The binder covered a largely hydrophobic surface of a DUF397 domain-containing protein, where aromatic side chains from the target's helices and strands lay between proline-rich loops and a few charged residues.

Target sequence: MSDVPQDLTWIRAAPPGATGPGPWFEVAFGEGDDAEAPVHIRVTDAPDTVVTTNRRKWDAFVLGVRAGEFDHFVEGVDLT

Starting binder: MKEREIIARIMAAFMPQFTNIFDQSEFKQGKGKEEKIEHIIDIITEELLERLPEKKKDKKKKEDKAEKRIRKAFKEFLKDLFEAIVKYFAQ

Backbone model:
């Protein structure tokens, strides 16, 4: 079947209160807390097609967000 | 929750960008996909990094080992996001 756990909690990557048909990215965190712990990515219109990455890559993305590297995409948001 | 909201807004902004790139690319033809993805991700990453007011200038002079690792992992994450788009359209 698939290697992706069926009990994952999917978090939609959309601003709070955002409504619309999408598609949207969704992210789910697998077991573990280390750099190799899986992080699963899907698109709402194709929930069965999952790409699995890891916490190291996710954390690097978060660090870029914290450094304000994406201010141009998210006007009105407090970034460091 | 503020950090999660920021992350969500950035990923939501990537969705139309990646979809537009996929539609305009040769991915529908099935040729040169992997090299094109890498090239497109490199272009997007460089443009995003170039817009940073402080880090962009320091990158040329003071990029250390930790920054290189973060940049590489960041690019790899973007590739994973784009791969999800590719799979969506392949369905």
């Amino acid at each position: 079947m698939s290697d992706v756990p069926q009990d994952l909690t999917w978090i939609r990557a959309a601003p709070p209160g955002a409504t619309g048909p999408g598609p949207w990215f969704e992210v789910a965190f697998g077991e573990g807390d280390d750099a190799e712990a899986p992080v699963h990515i899907r698109v709402t219109d194709a929930p069965d097609t999952v790409v699995t990455t890891n916490r190291r890559k996710w954390d690097a993305f978060v660090l870029g967000v914290r450094a304000g590297e994406f201010d141009h995409f998210v006007e009105g948001v407090d970034l460091t | 929750m503020k950090e999660r909201e920021i992350i969500a807004r950035i990923m939501a902004a990537f969705m139309p960008q990646f979809t537009n790139i996929f539609d305009q690319s040769e991915f529908k033809q099935g040729k040169g996909k992997e090299e094109k993805i890498e090239h497109i991700i490199d272009i997007i990453t460089e443009e995003l990094l170039e817009r940073l007011p402080e880090k962009k200038k320091d990158k040329k002079k003071k990029e250390d080992k930790a920054e290189k690792r973060i940049r590489k992992a960041f690019k790899e994450f973007l590739k994973d996001l784009f791969e999800a788009i590719v799979k969506y359209f392949a369905q």

The binder, a 91-residue helical miniprotein, laid helices 1 and 3 across target F25, W58, F61 and F70, while the end of helix 2 and the following loop approached target H72 and F73. All structures and effects here came from computational prediction, and none was measured. Each design was built on the best so far, the baseline, and every substitution is in the binder.

## Design 1: K2Y

K2Y was classed as neutral for predicted affinity. Neither lysine nor tyrosine made steady contact with the target from the start of helix 1, so the new ring apparently had nothing to contribute. The starting binder remained the baseline.

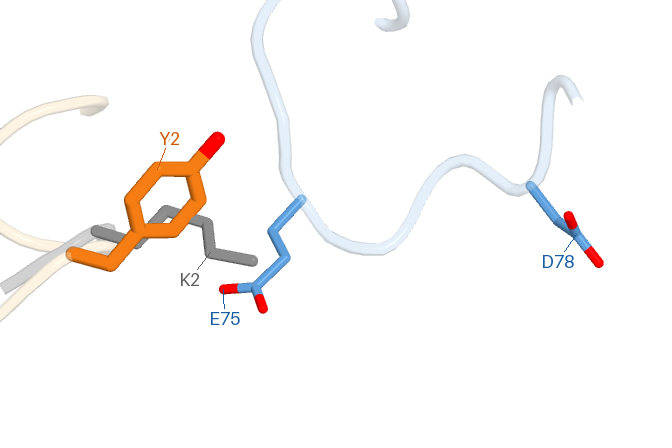
K2Y near target E75 and D78, with the old side chain gray, the new one orange and target residues blue. Each close-up shows one of several predicted models, with close polar atoms joined by dashes; the discussion ignores those that don't recur across predictions.

## Design 2: L52V

After L52V, predicted affinity was higher, and this became the baseline. The loop leucine had rested against target E69, whereas valine had no steady partner. Nearby, binder L48 gained a backbone hydrogen bond to target H72, and binder L49 met target F70. The smaller residue may have let the end of helix 2 settle better.

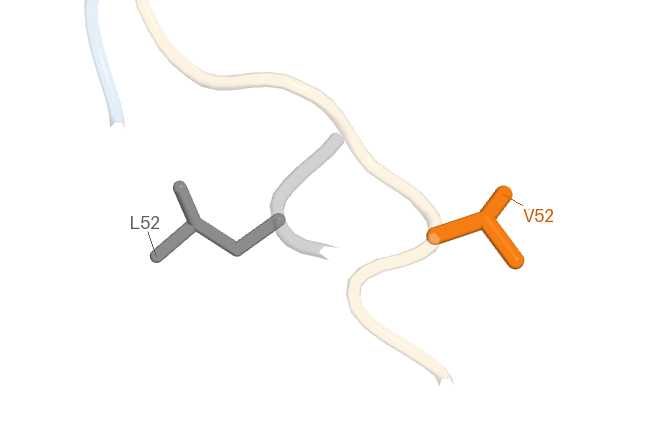
L52V, with the old binder laid onto the new pose and no target residue close enough to draw.

## Design 3: E5S/F77I

E5S/F77I loosened the binder's modelled grip and was dropped. Serine in helix 1 only grazed target P16, which glutamate had lain against. In helix 3, isoleucine kept target K57, W58 and F61 but exchanged I41 for T53. Losing the ring's reach into this hydrophobic pocket was a plausible cost, though neither substitution was tested alone.

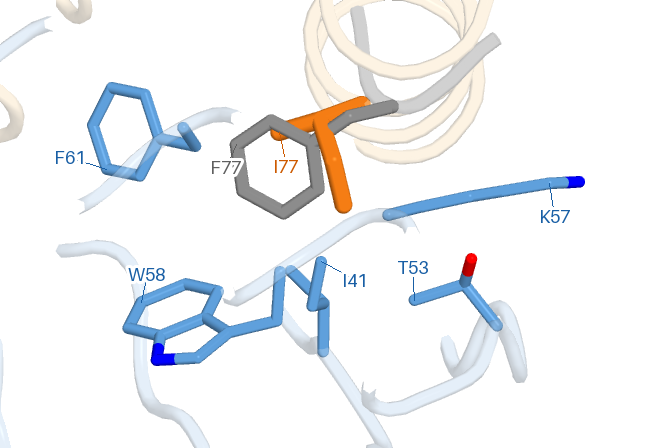
F77I with target I41, T53, K57, W58 and F61.

## Design 4: R9I

R9I was predicted to bind less well than the baseline and was not kept. Isoleucine retained the arginine's contacts with target P15 and V74 and added P16, while binder I6 lost target V77. The contacts offered no clear explanation, but a greasier side chain here was no advantage.

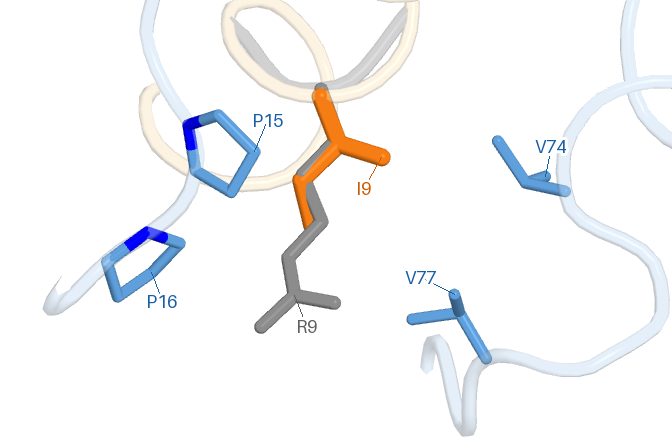
R9I with target P15, P16, V74 and V77.

## Design 5: I7A

I7A was classed as lowering predicted affinity and was discarded. From helix 1, isoleucine had spanned target W58, F61, V62 and V65; alanine reached only the two aromatics. A methyl group was probably too small to fill this hollow, and binder E3 also lost its packing against target R66.

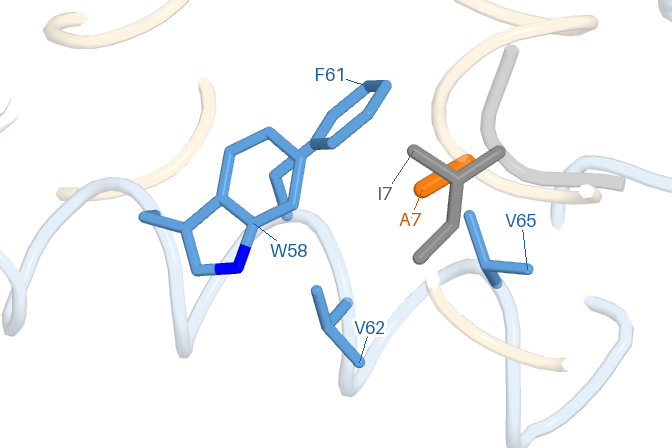
I7A with target W58, F61, V62 and V65.

## Design 6: I10K

With I10K, computed affinity was lower, so the baseline stood. Isoleucine had sat among target F61, V65, F70 and V74. Lysine kept only V65 and formed a salt bridge with target D71, which apparently could not repay the lost hydrophobic packing.

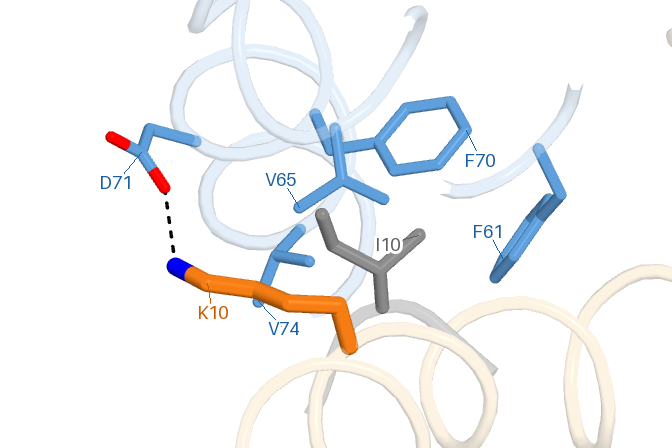
I10K with target F61, V65, F70, D71 and V74.

## Design 7: Y88V

Y88V tightened the predicted grip and joined L52V in the baseline. Near the end of helix 3, valine kept the tyrosine's contacts with target V43 and A46 and exchanged P23 for T49. Binder A84 and F77 picked up target V51 and T53, respectively, suggesting that a compact side chain let the helix sit better against the target's strand.

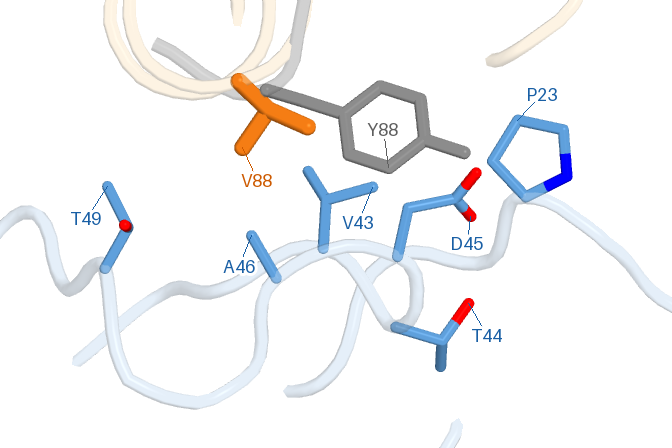
Y88V with target P23, V43, A46 and T49.

## Design 8: K2S/I10V

K2S/I10V was expected to bind far less well than the baseline and was dropped. Position 2 again touched nothing steadily. Valine kept target F61, V65 and F70 and added V74, but binder I7 lost target F61 and V65, and binder L48 lost its hydrogen bond. Shortening the interface residue seemed the likelier cause, though the pair was never separated.

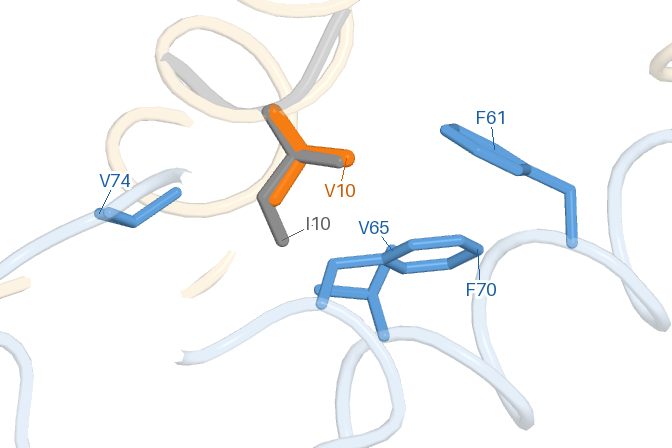
I10V with target F61, V65, F70 and V74.

## Design 9: I6G

I6G was classed as sharply reducing predicted affinity and was left behind. Isoleucine had leaned on target V77 and L79, whereas glycine only brushed V65. Binder I7 and F14 both lost target F61 as well. Glycine removed a side chain and tends to destabilize helices, and either effect could have unsettled helix 1.

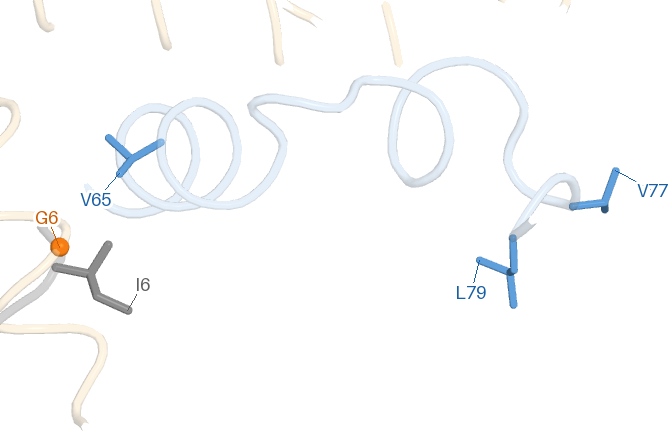
I6G with target V65, V77 and L79.

## Design 10: I7V/D80Y

After I7V/D80Y, modelled affinity fell, and neither substitution was kept. Valine no longer reached target V62. In helix 3, aspartate had hydrogen-bonded to target T53 and formed a salt bridge with K57; tyrosine lay against target V51, T52, T53 and K57 without either bond. Both losses could have mattered, and binder E76 switching its salt bridge from target R56 to K57 evidently did not compensate.

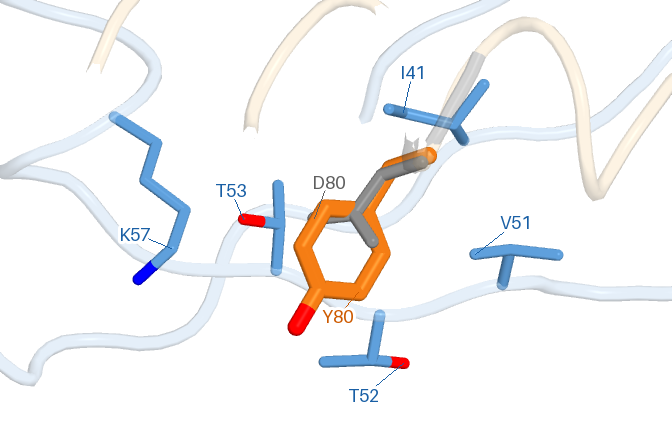
D80Y with target V51, T52, T53 and K57.

## Design 11: M11I

M11I greatly weakened the computed grip, leaving the baseline unchanged. Methionine had extended from helix 1 to target A13, F25, V27, W58 and F61. Isoleucine lost V27, while binder I7 and F14 lost target F61. This pocket probably needed a long, flexible chain and accommodated branching near the backbone poorly.

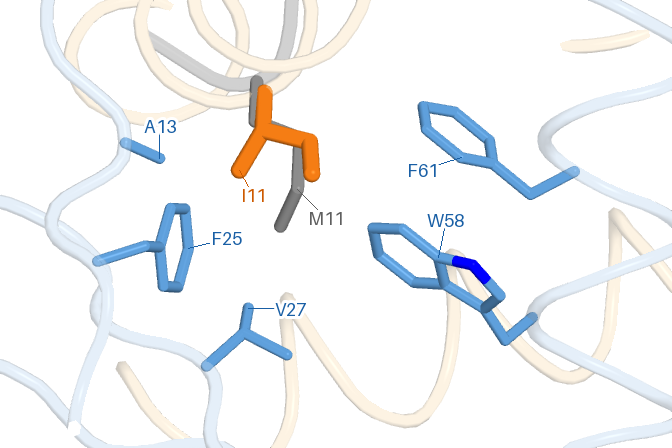
M11I with target A13, F25, V27, W58 and F61.

## Design 12: A12R

A12R was predicted to bind much more weakly than the baseline and was discarded. Arginine touched target P15 and W24 just as alanine had, so the contacts did not explain the drop. A large, charged side chain may simply have been awkward so close to this loop.

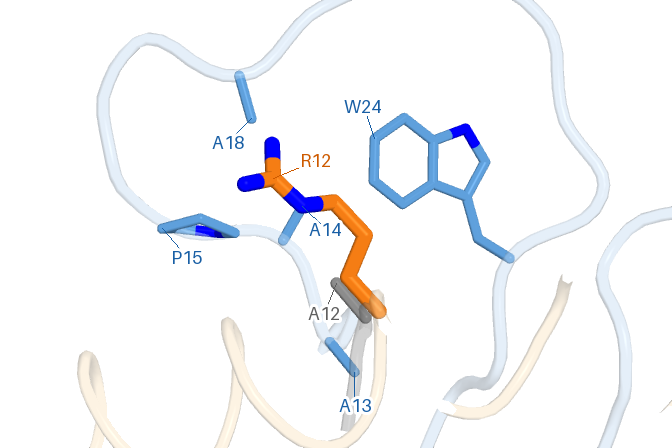
A12R with target A13, A14, P15 and W24.

## Design 13: I6K/A8L

I6K/A8L was classed as raising predicted affinity, and both substitutions entered the baseline. Lysine gave up target V77 but kept L79, added V65 and formed a salt bridge with D71. Leucine kept the alanine's contact with target A13 and extended to I11. Binder I10 and Q17 also gained target F73. Either substitution could have supplied the benefit; notably, this lysine reached target D71 with binder I10 still in place.

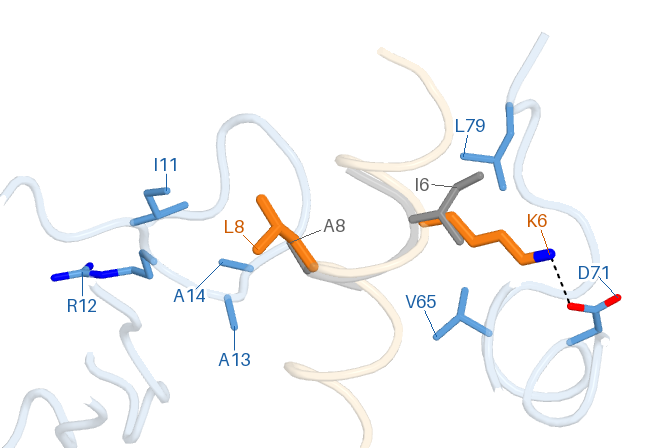
I6K/A8L with target I11, A13, V65, D71 and L79.

## Design 14: I7A/F14L

With I7A/F14L, predicted affinity was far lower, and the pair was dropped. Alanine lost target W58 and V65, while leucine, two turns along helix 1, kept target F61 and F73 but lost F70. Both thinned the hydrophobic core of the interface. I7A had already been unfavorable alone, but this design could not apportion the loss.

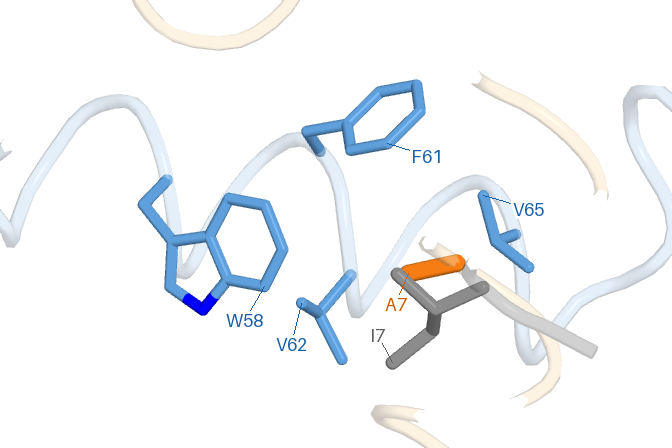
I7A with target W58, F61, V62 and V65.

## Design 15: K55N/A73E

K55N/A73E left the modelled grip about as it was, and the baseline stayed. Loop position 55 had no steady target contact with either side chain. In helix 3, glutamate formed a salt bridge with target R56, which alanine had scarcely touched. Binder E76 already paired with that arginine in the baseline, perhaps leaving little to gain.

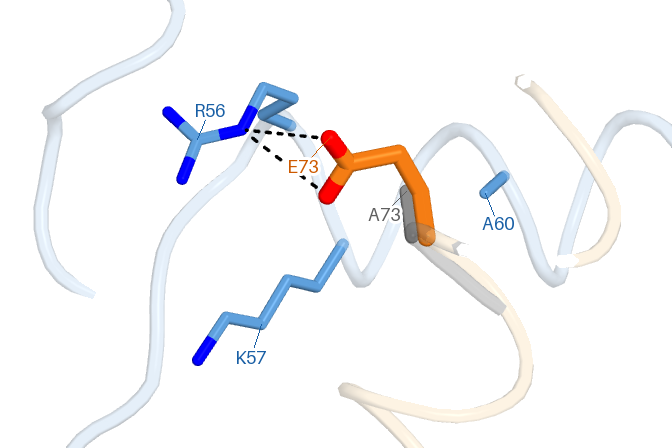
A73E with target R56, K57 and A60.

## Design 16: A84L

A84L was expected to bind about as well as the baseline and was not adopted. Alanine in helix 3 had touched only target V51; leucine also reached F25, I41, R42, V43 and T49, while binder D80 lost target V51. There was evidently room for leucine, but the contacts did not reveal why filling it brought no benefit.

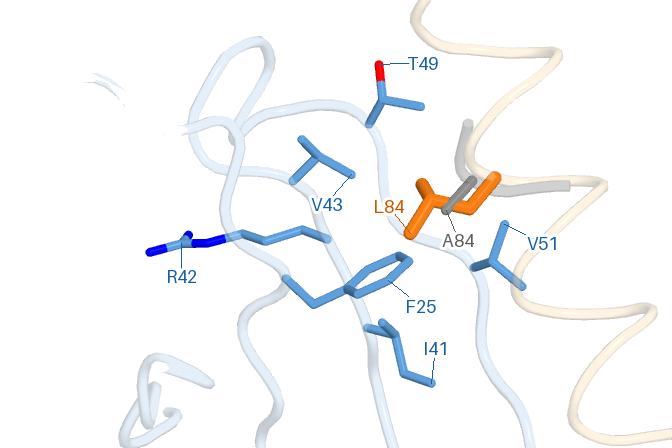
A84L with target F25, I41, R42, V43, T49 and V51.

## Design 17: K59R

K59R was classed as leaving predicted affinity essentially unchanged and was not kept. It exchanged one positive charge for another in a loop, where neither side chain made steady contact with the target.

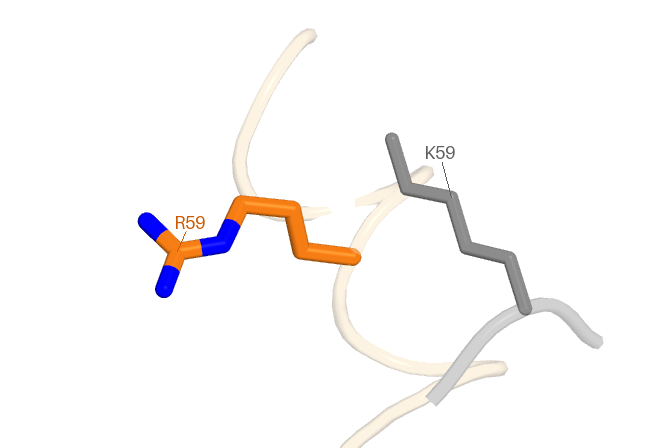
K59R, with the old binder laid onto the new pose and no target residue near enough to draw.

## Design 18: F14L

After F14L alone, computed affinity was far lower, so phenylalanine stayed. Its ring had nestled among target F61, F70 and F73, whereas leucine only skimmed F25 and F61. This substitution was thus enough for a large loss without I7A, suggesting that the target's aromatic cluster needed the size and flat face of a ring.

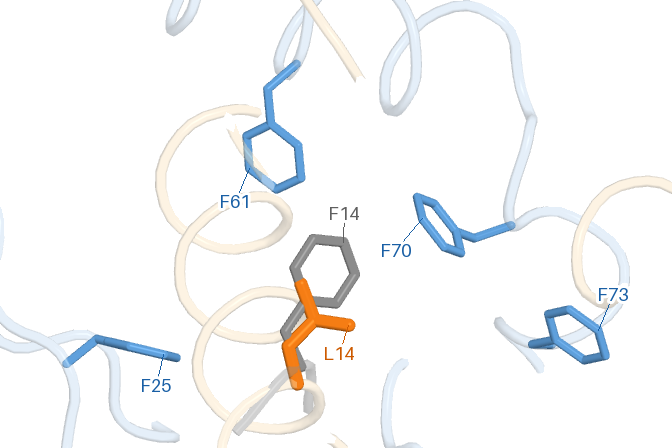
F14L with target F25, F61, F70 and F73.

## Design 19: E76G/I85V

E76G/I85V loosened the predicted grip and was dropped. Glycine gave up the salt bridge with target R56 and hardly touched K57, while valine still met target F25 as isoleucine had. The lost charge pair and a glycine within helix 3 were the more obvious suspects, but neither substitution was isolated.

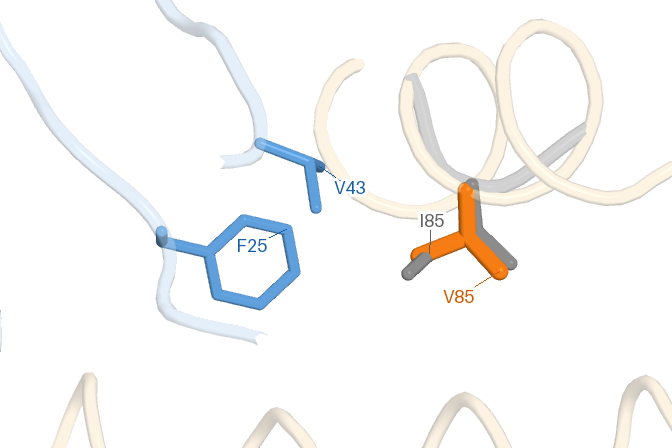
I85V with target F25 and V43.

## The final design

The best design was the one reached in design 13, carrying I6K/A8L/L52V/Y88V. It was predicted to bind far better than the starting binder, with a confidently modelled interface.

Final binder: MKEREKILRIMAAFMPQFTNIFDQSEFKQGKGKEEKIEHIIDIITEELLERVPEKKKDKKKKEDKAEKRIRKAFKEFLKDLFEAIVKVFAQ

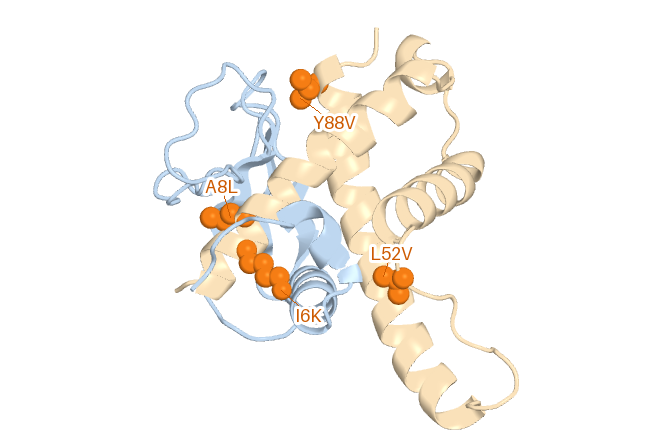
The final complex, with the target pale blue, the binder pale orange and side chains that differ from the start as orange spheres.

The predictions favored a well-filled hydrophobic core on binder helix 1: isoleucine at 7 against target W58, F61, V62 and V65, isoleucine at 10 against target F61, V65 and F70, flexible methionine at 11 reaching target F25, and phenylalanine at 14 among the target's aromatics. On helix 3, they supported keeping binder F77 against target W58 and F61, and the acidic E76 and D80 facing target R56 and K57, although that evidence came from paired substitutions.

The predicted gains lay around this core: compact valines at binder positions 52 and 88, and lysine at 6 together with leucine at 8, reaching target D71 and I11, respectively. The models argued against shrinking or charging the core side chains, and against glycine at binder position 6, isoleucine at 9 or arginine at 12. Extra contacts alone did not ensure better predicted binding, and substitutions that stayed clear of the target offered nothing.